# Fitting a minibinder to the strand and helix of an Lrp/AsnC domain

A phenylalanine sits on a serine-rich strand of the target, an Lrp/AsnC ligand binding domain-containing protein from Pseudomonadota. That strand and a neighbouring helix form most of the site for a 64-residue minibinder. Every structure and binding verdict here comes from computation, not experiment.

Target sequence: LDLGDTVLVQVTLDSHSDNTLEKFGEMLASIPEVVEAHLVSGDYDYLLRVVVKDTRDYERLLREKLYKIKGIRHSQSSFVLRTLKKADLPLGV

Starting binder: GFNFNFEPVLTDELRRMRDEARVRVRALEAKAAAGEFDEDDQFSYDFNKDFFDQAEAELARRAQ

Backbone model:
Amino acid sequence: LDLGDTVLVQVTLDSHSDNTLEKFGEMLASIPEVVEAHLVSGDYDYLLRVVVKDTRDYERLLREKLYKIKGIRHSQSSFVLRTLKKADLPLGV
Amino acid sequence: GFNFNFEPVLTDELRRMRDEARVRVRALEAKAAAGEFDEDDQFSYDFNKDFFDQAEAELARRAQ
């Protein structure tokens, strides 16, 4: 119902050294608005799920937290418009 | 830079988002002209300018 509640963010880093990738992941752990972070194969390095109040709050998150992490070459933001399926898989799957 | 995927956003909502970004860009441009522009203002400008330009481009594509 609300645009800007969840943003999926594709992040590409300047360098793929072991130190840069590990450091980026560690710094993400300290950002509560980032509720999921995945190091992925493919054309970008990290896929993040970010929860914010609106677009202005998203800009603040990037300015104050995410982009304080050195080494981001670029990012691509996709706003979640509607969640069509969301499942908490029971343990024992 | 900042990249945004606006293609699936409904046109009415995209217009509202574009208009909000325009207001922020104009305010930051006025602040820059007044000589009161710091590093946080530069970040906000870059974000909102990219946001506006990409939303505007998508709306223009839809009008073709």
């Amino acid at each position: 119902l609300d645009l800007g509640d969840t943003v999926l963010v594709q992040v590409t880093l300047d360098s793929h050294s072991d130190n840069t990738l590990e450091k980026f992941g560690e710094m993400l752990a300290s950002i509560p608005e980032v509720v999921e972070a995945h190091l992925v194969s493919g054309d970008y390095d990290y896929l993040l799920r970010v929860v914010v109040k609106d677009t202005r709050d998203y800009e603040r998150l990037l300015r104050e937290k995410l982009y304080k992490i050195k080494g981001i070459r670029h990012s691509q933001s996709s706003f979640v418009l509607r969640t069509l399926k969301k499942a908490d898989l029971p343990l024992g799957v | 830079g900042f990249n945004f995927n606006f293609e699936p956003v409904l046109t009415d909502e995209l217009r509202r988002m574009r208009d909000e970004a325009r207001v922020r860009v104009r305010a930051l441009e006025a602040k820059a002209a007044a000589g009161e522009f710091d590093e946080d203002d530069q970040f906000s400008y870059d974000f909102n300018k990219d946001f506006f330009d990409q939303a505007e481009a998508e709306l223009a594509r839809r009008a073709q």

The binder's short strand pairs with the target's strand at S75 and S77, while its second helix lies against the target's helical stretch from T55 to Y67. All swaps are in the binder. Each mutant is built on, and compared with, the baseline, meaning the best design so far.

## The binder's strand and its helical neighbour

The first mutant combines G1A with F43M. G1 only grazes the target around H74, whereas F43, in the second helix, rests against the target's L62, R63 and Y67. What is the predicted verdict on this pair: a help, a hindrance, or neither for binding?

Result: A large predicted hindrance. The mutant has no reliable modelled position on the target. Losing the broad ring is a plausible cause, although G1A may share the blame.

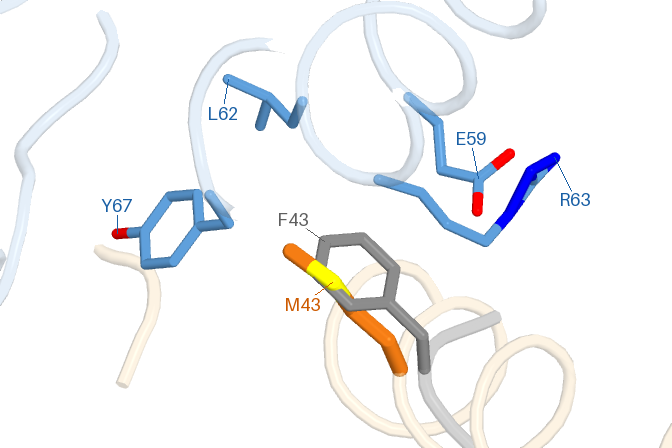
F43M, with the old side chain in gray, the new one in orange, and the target's E59, L62, R63 and Y67 in blue. Each close-up shows one of several predicted models, with close polar atoms joined by dashes; the text follows the consensus of the predictions, so the two can differ.

F2, on the binder's strand, leans on the target's L62 and Y67. How does predicted binding shift, if at all, with F2M?

Result: It hardly shifts in the prediction, and the baseline stays. M2 keeps the contact with Y67 but not L62. The binder's G1 gains a backbone hydrogen bond to the target's R73, while the binder's N3 loses its side-chain bond to the target's S75 backbone. These changes may roughly cancel.

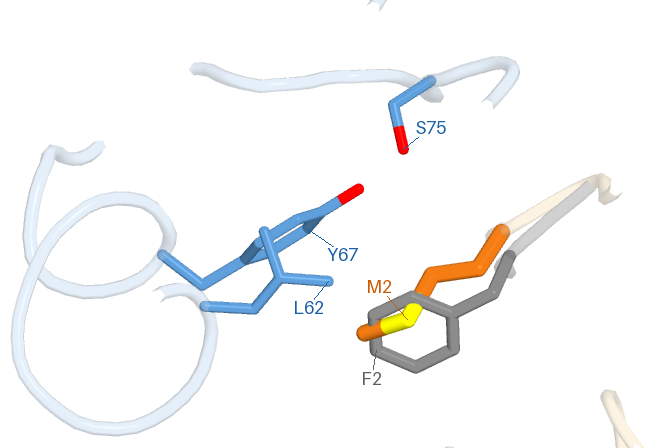
F2M beside the target's L62, Y67 and S75.

N5Y and V9A alter the loop after the strand. N5 bonds backbone to backbone with the target's S77 and touches S78, and V9 brushes the target's L81. Is the expected effect on affinity positive, negative, or null?

Result: Negative, by prediction. No dependable complex emerges. Tyrosine may be too bulky beside the paired strands, but its effect cannot be separated from that of V9A.

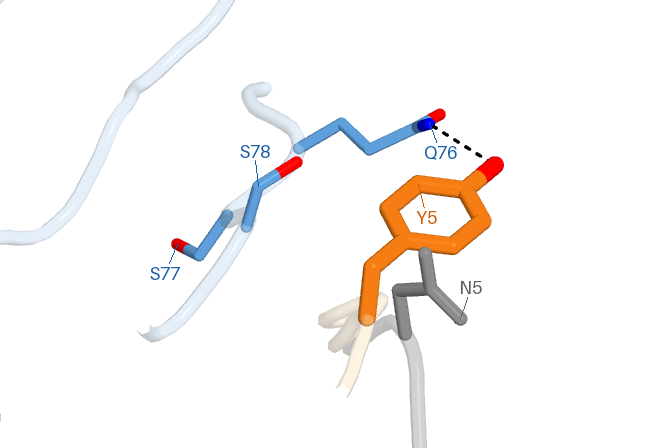
N5Y beside the target's Q76, S77 and S78.

## The connecting loop and the aromatic contacts

P8, in the same loop, sits against the target's L81. In which direction is P8A predicted to move affinity?

Result: Upward; predicted affinity rises, and P8A enters the baseline. A8 only skims the target's F79 and L81. The binder's N3 loses its side-chain bond to the target's S75, and the binder's E13 leaves the target's L3. These contacts do not explain the gain. Proline restricts backbone rotation, so alanine perhaps lets the loop settle more comfortably.

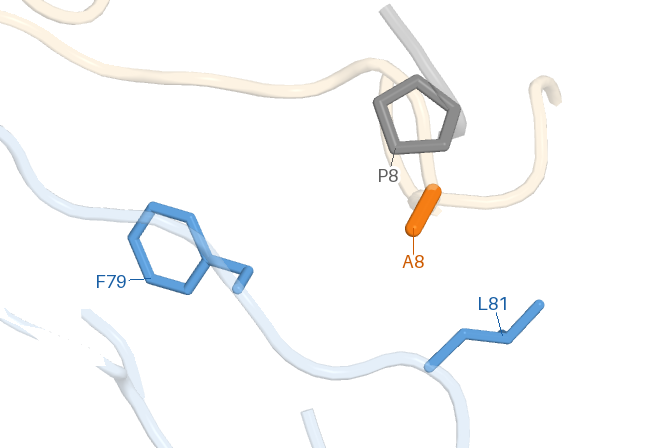
P8A near the target's F79 and L81.

F43V puts a small, branched side chain in place of the ring that covers the target's L62, R63 and Y67. Would you expect it to help binding, hinder it, or do neither?

Result: It is predicted to hinder binding severely. The binder can no longer be placed with confidence. This lone swap shows that position 43 matters in its own right, probably because valine cannot span the surface that phenylalanine covers. Valine is also less at home in a helix.

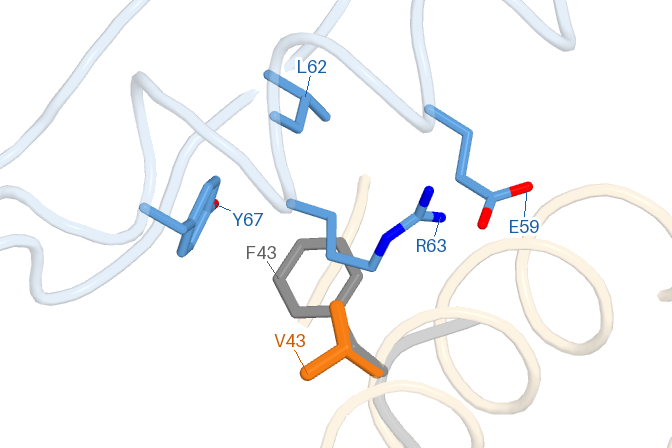
F43V laid onto the earlier design's pose, with the target's E59, L62, R63 and Y67.

F4, on the binder's strand, lies against the target's S77 and F79. How, if at all, does modelled binding shift with F4L?

Result: It shifts downward in the model. L4 still reaches F79 but loses S77. Leucine preserves the hydrophobic character, yet it seems to cover the target's strand less well than a flat ring.

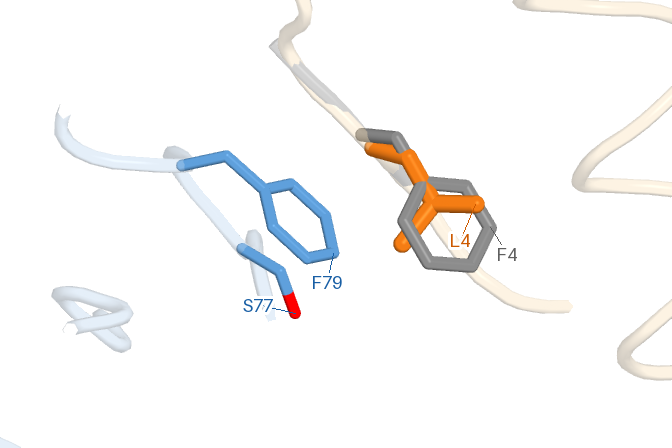
F4L against the target's S77 and F79.

A8F enlarges a loop residue that lightly meets the target's F79 and L81. With it comes F51D, replacing a second-helix ring that contacts the target's T55 and F79. Is the computed effect on affinity positive, negative, or null?

Result: Strongly negative, as computed, with no trustworthy bound arrangement. Placing a charged aspartate against F79 would probably be costly, because it must shed water without gaining a suitable partner. The new ring at position 8 might also crowd the loop.

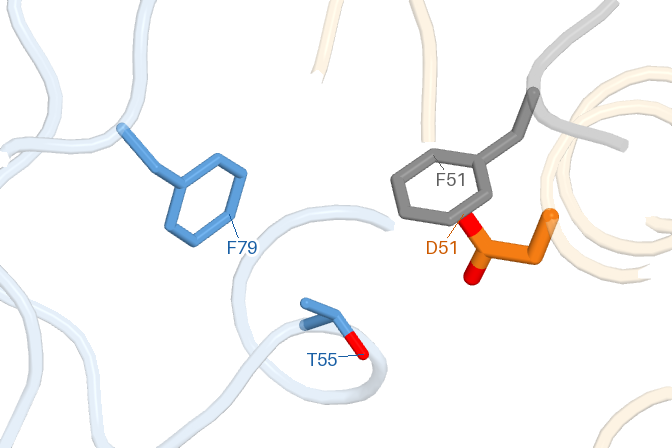
F51D beside the target's T55 and F79.

F2V comes paired with M17H. F2 contacts the target's L62 and Y67, while M17, in the first helix, scarcely reaches the target's L1 and T55. Which way would you predict affinity to move?

Result: Downward; predicted affinity drops sharply. The model finds no convincing fit. Valine may lack the reach that lets methionine stand in for F2, though the more polar histidine at position 17 could contribute.

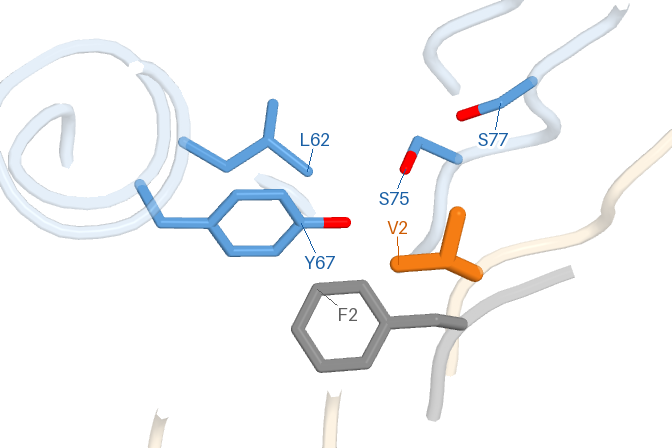
F2V superimposed on the earlier design's pose, with the target's L62, Y67, S75 and S77.

F4D replaces the ring lying on the target's S77 and F79. Alongside it, R24H replaces a first-helix arginine that touches the target's like-charged R56. Is the forecast for binding a help, a hindrance, or neither?

Result: A major hindrance is forecast, and the binder's placement becomes uncertain. Any relief from charge repulsion appears to be outweighed. Trading a ring for a charge at position 4 is the likelier culprit, given the decline with F4L, but neither swap is tested alone.

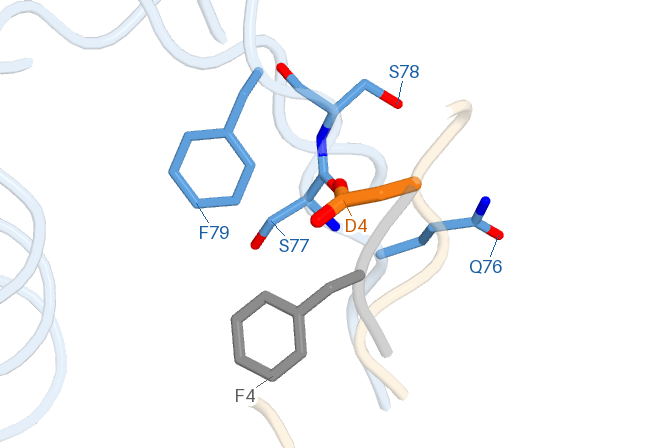
F4D laid onto the earlier design's pose, along the target's Q76, S77, S78 and F79.

F2V now appears with A8V. The old F2 meets the target's L62 and Y67, and A8 sits at the fringe of the target's F79 and L81. What shift in binding, if any, would you expect?

Result: Predicted binding shifts steeply downward, leaving no credible docked structure. Both mutants containing F2V fare badly with different partner swaps, which points toward valine at position 2 without proving it responsible.

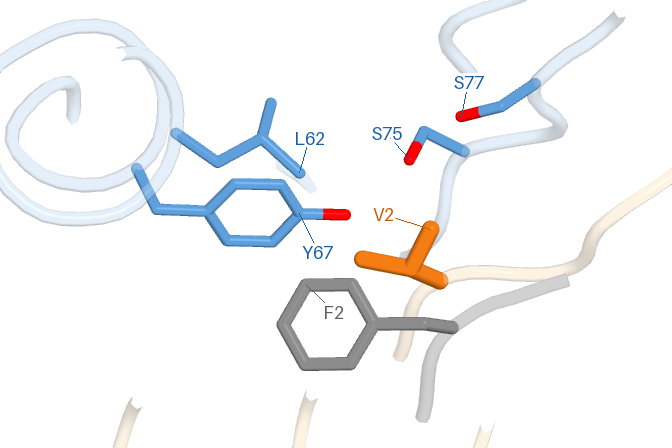
F2V among the target's L62, Y67, S75 and S77.

## Around the target's E59 and R63

D40, near the start of the binder's second helix, rests against the target's R63. Is the predicted effect of D40L on affinity positive, negative, or null?

Result: Negative, and by a wide predicted margin. The mutant gives no reliable contacts to inspect. Aspartate probably suits this spot because the target's R63 and nearby K68 are positively charged, an attraction that leucine cannot offer.

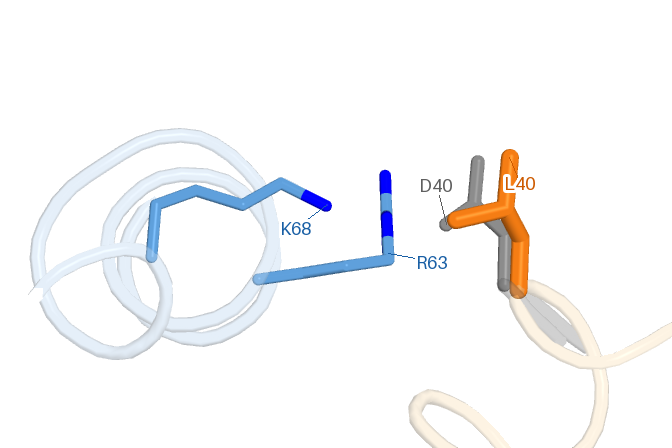
D40L overlaid on the earlier design's pose, near the target's R63 and K68.

S44R and F47W enlarge two residues on the same helix. S44 hydrogen-bonds to the target's E59 and R63, and F47 nestles among the target's T55, Y58, E59 and L62. In which direction do you expect affinity to go?

Result: Downward; computed affinity falls a long way. No well-defined complex is predicted. Arginine could in principle pair with E59, but it might also repel R63, and tryptophan may overfill the space around position 47. Either swap could be responsible.

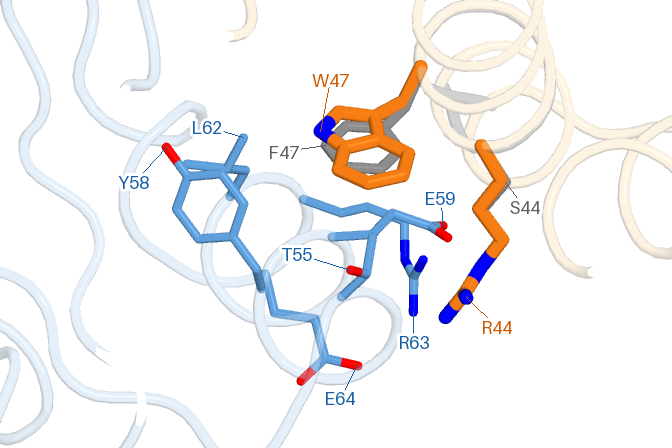
F47W and S44R laid onto the earlier design's pose, with the target's T55, Y58, E59, L62, R63 and E64.

## Along the target's strand

N3T changes a strand residue that touches the target's Q76 and shares a backbone hydrogen bond with S77. Its companion, L10S, changes a loop residue resting on the target's L81. What is your prediction for binding: a help, a hindrance, or neither?

Result: A predicted help, and both swaps join the baseline. T3 keeps the earlier contacts, hydrogen-bonds to the target's H74 and adds backbone pairing with S75, while S10 only grazes L81. The binder's G1 backbone also bonds to H74, and the binder's M17 settles against the target's F79. Threonine favors strand geometry and may improve the pairing, though L10S could share the credit.

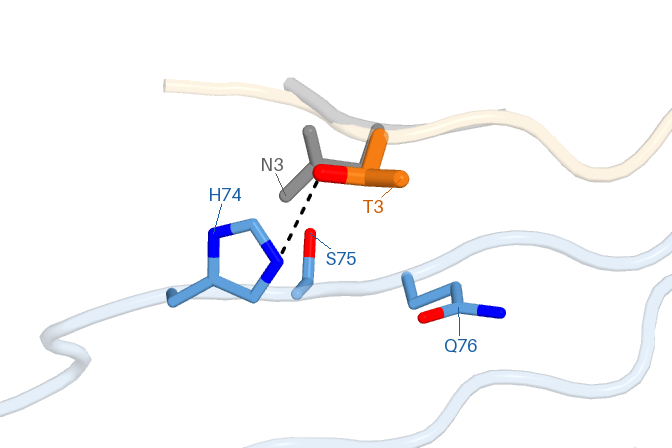
N3T beside the target's H74, S75 and Q76.

F6L and F51M replace two rings with nonaromatic, hydrophobic side chains. F6 in the loop and F51 in the second helix both contact the target's F79, and F51 also meets the target's T55. How does computed binding shift, if at all?

Result: It shifts upward in the computation, and both swaps are carried forward. L6 stays against F79, whereas M51 makes only glancing contact with T55 and F79. The binder's N5 now lies against the target's Q76 and hydrogen-bonds to Q76 and S78. Less bulk around F79 may let the strands sit more snugly, but neither swap can be credited separately.

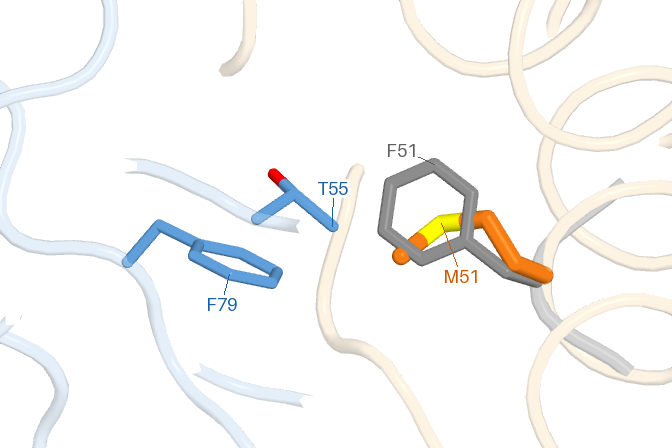
F51M near the target's T55 and F79.

## The faces of the binder's second helix

F43I and S44T alter adjacent residues. F43 covers the target's L62, R63 and Y67, and S44 hydrogen-bonds to the target's E59 and R63. Is the modelled effect on affinity positive, negative, or null?

Result: Heavily negative in the model. I43 retains only R63, and T44 touches and bonds to E59 but loses the bond to R63. The binder's N48 loses its hydrogen bond to E59, and its E13 and M17 leave the target's L3, although its G1 gains backbone pairing with the target's S75. As with F43V, a shorter, branched side chain seems a poor substitute for the ring, and S44T may add to the damage.

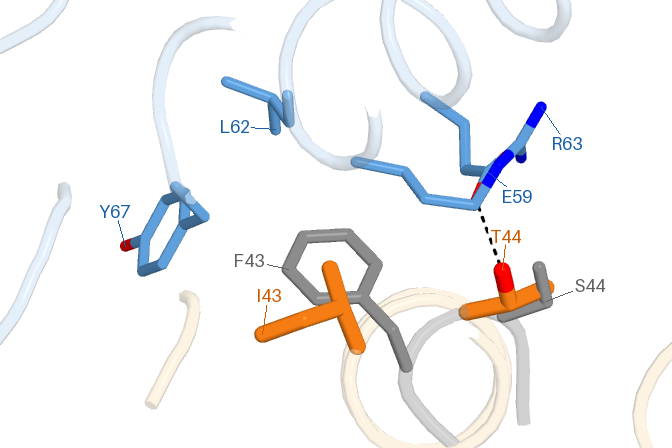
F43I and S44T facing the target's E59, L62, R63 and Y67.

Y45F removes a hydroxyl group and F52Y adds one, at binder positions with no lasting target contact. Which way, if either, is affinity predicted to move?

Result: Neither direction; predicted affinity is about the same, and the baseline stands. Neither new ring engages the target steadily, which probably explains why these conservative swaps matter so little.

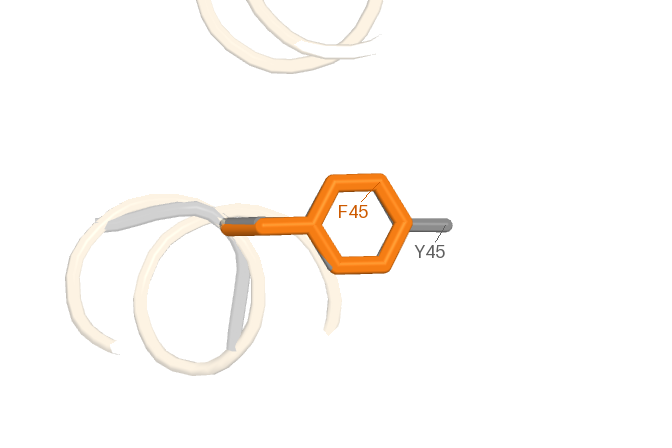
Y45F, with no target residue close enough to be drawn.

F47N replaces the ring set among the target's T55, Y58, E59 and L62, while M51A shortens a side chain that brushes the target's T55 and F79. Should we expect a help, a hindrance, or neither for binding?

Result: A severe hindrance is predicted, and the binder finds no assured position. Small, polar asparagine probably leaves the hydrophobic surface of Y58 and L62 poorly covered. Alanine at position 51 may remove further support, so the cause remains unresolved.

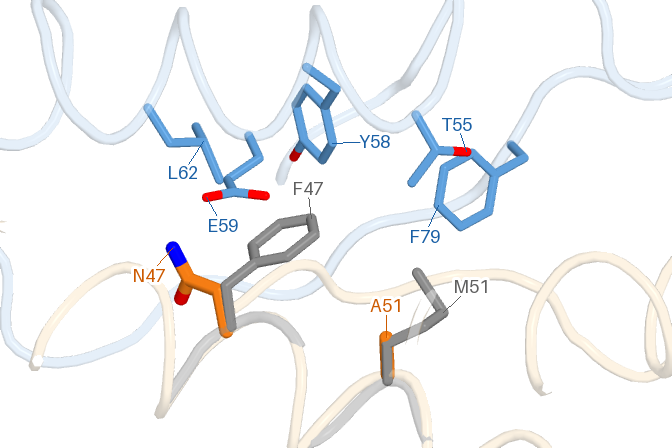
F47N and M51A laid onto the earlier design's pose, with the target's T55, Y58, E59, L62 and F79.

## The whole interface

The best design carries N3T, F6L, P8A, L10S and F51M. It is predicted to bind far better than the starting binder, and its interface is modelled with confidence.

Final binder: GFTFNLEAVSTDELRRMRDEARVRVRALEAKAAAGEFDEDDQFSYDFNKDMFDQAEAELARRAQ

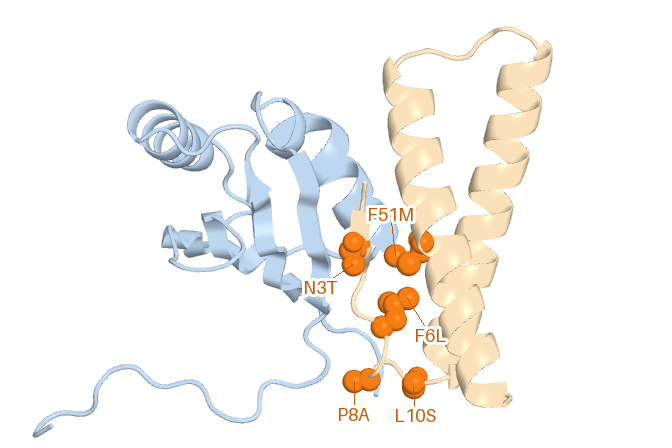
The whole final complex, with the target in pale blue, the binder in pale orange, and side chains that differ from the start as orange spheres.

The predictions favor a binder that pairs its backbone with the target's S75 and S77 and adds hydrogen bonds alongside, from T3 to the target's H74 and from N5 to the target's Q76 and S78. They favor phenylalanine at binder position 4, over the target's S77 and F79, and at position 43, over the target's L62, R63 and Y67. Phenylalanine also looks preferred at 47, though that evidence comes from paired swaps. Position 2 accepts phenylalanine or methionine, both hydrophobic and far-reaching.

Around the target's charged residues, the favored binder uses short polar side chains: D40 forms a salt bridge with the target's K68, S44 bonds to the target's E59 and R63, and N48 also bonds to E59. Near the target's F79, leucine at binder position 6 with methionine at 51 does better than two more rings, and alanine is preferred to proline at 8.

The predictions argue most directly against valine at binder position 43, leucine at 40 and, less strongly, leucine at 4. Paired swaps also cast doubt on valine at 2, aspartate at 4 or 51, bulky residues at 5 or 44, methionine or isoleucine at 43, and tryptophan or asparagine at 47.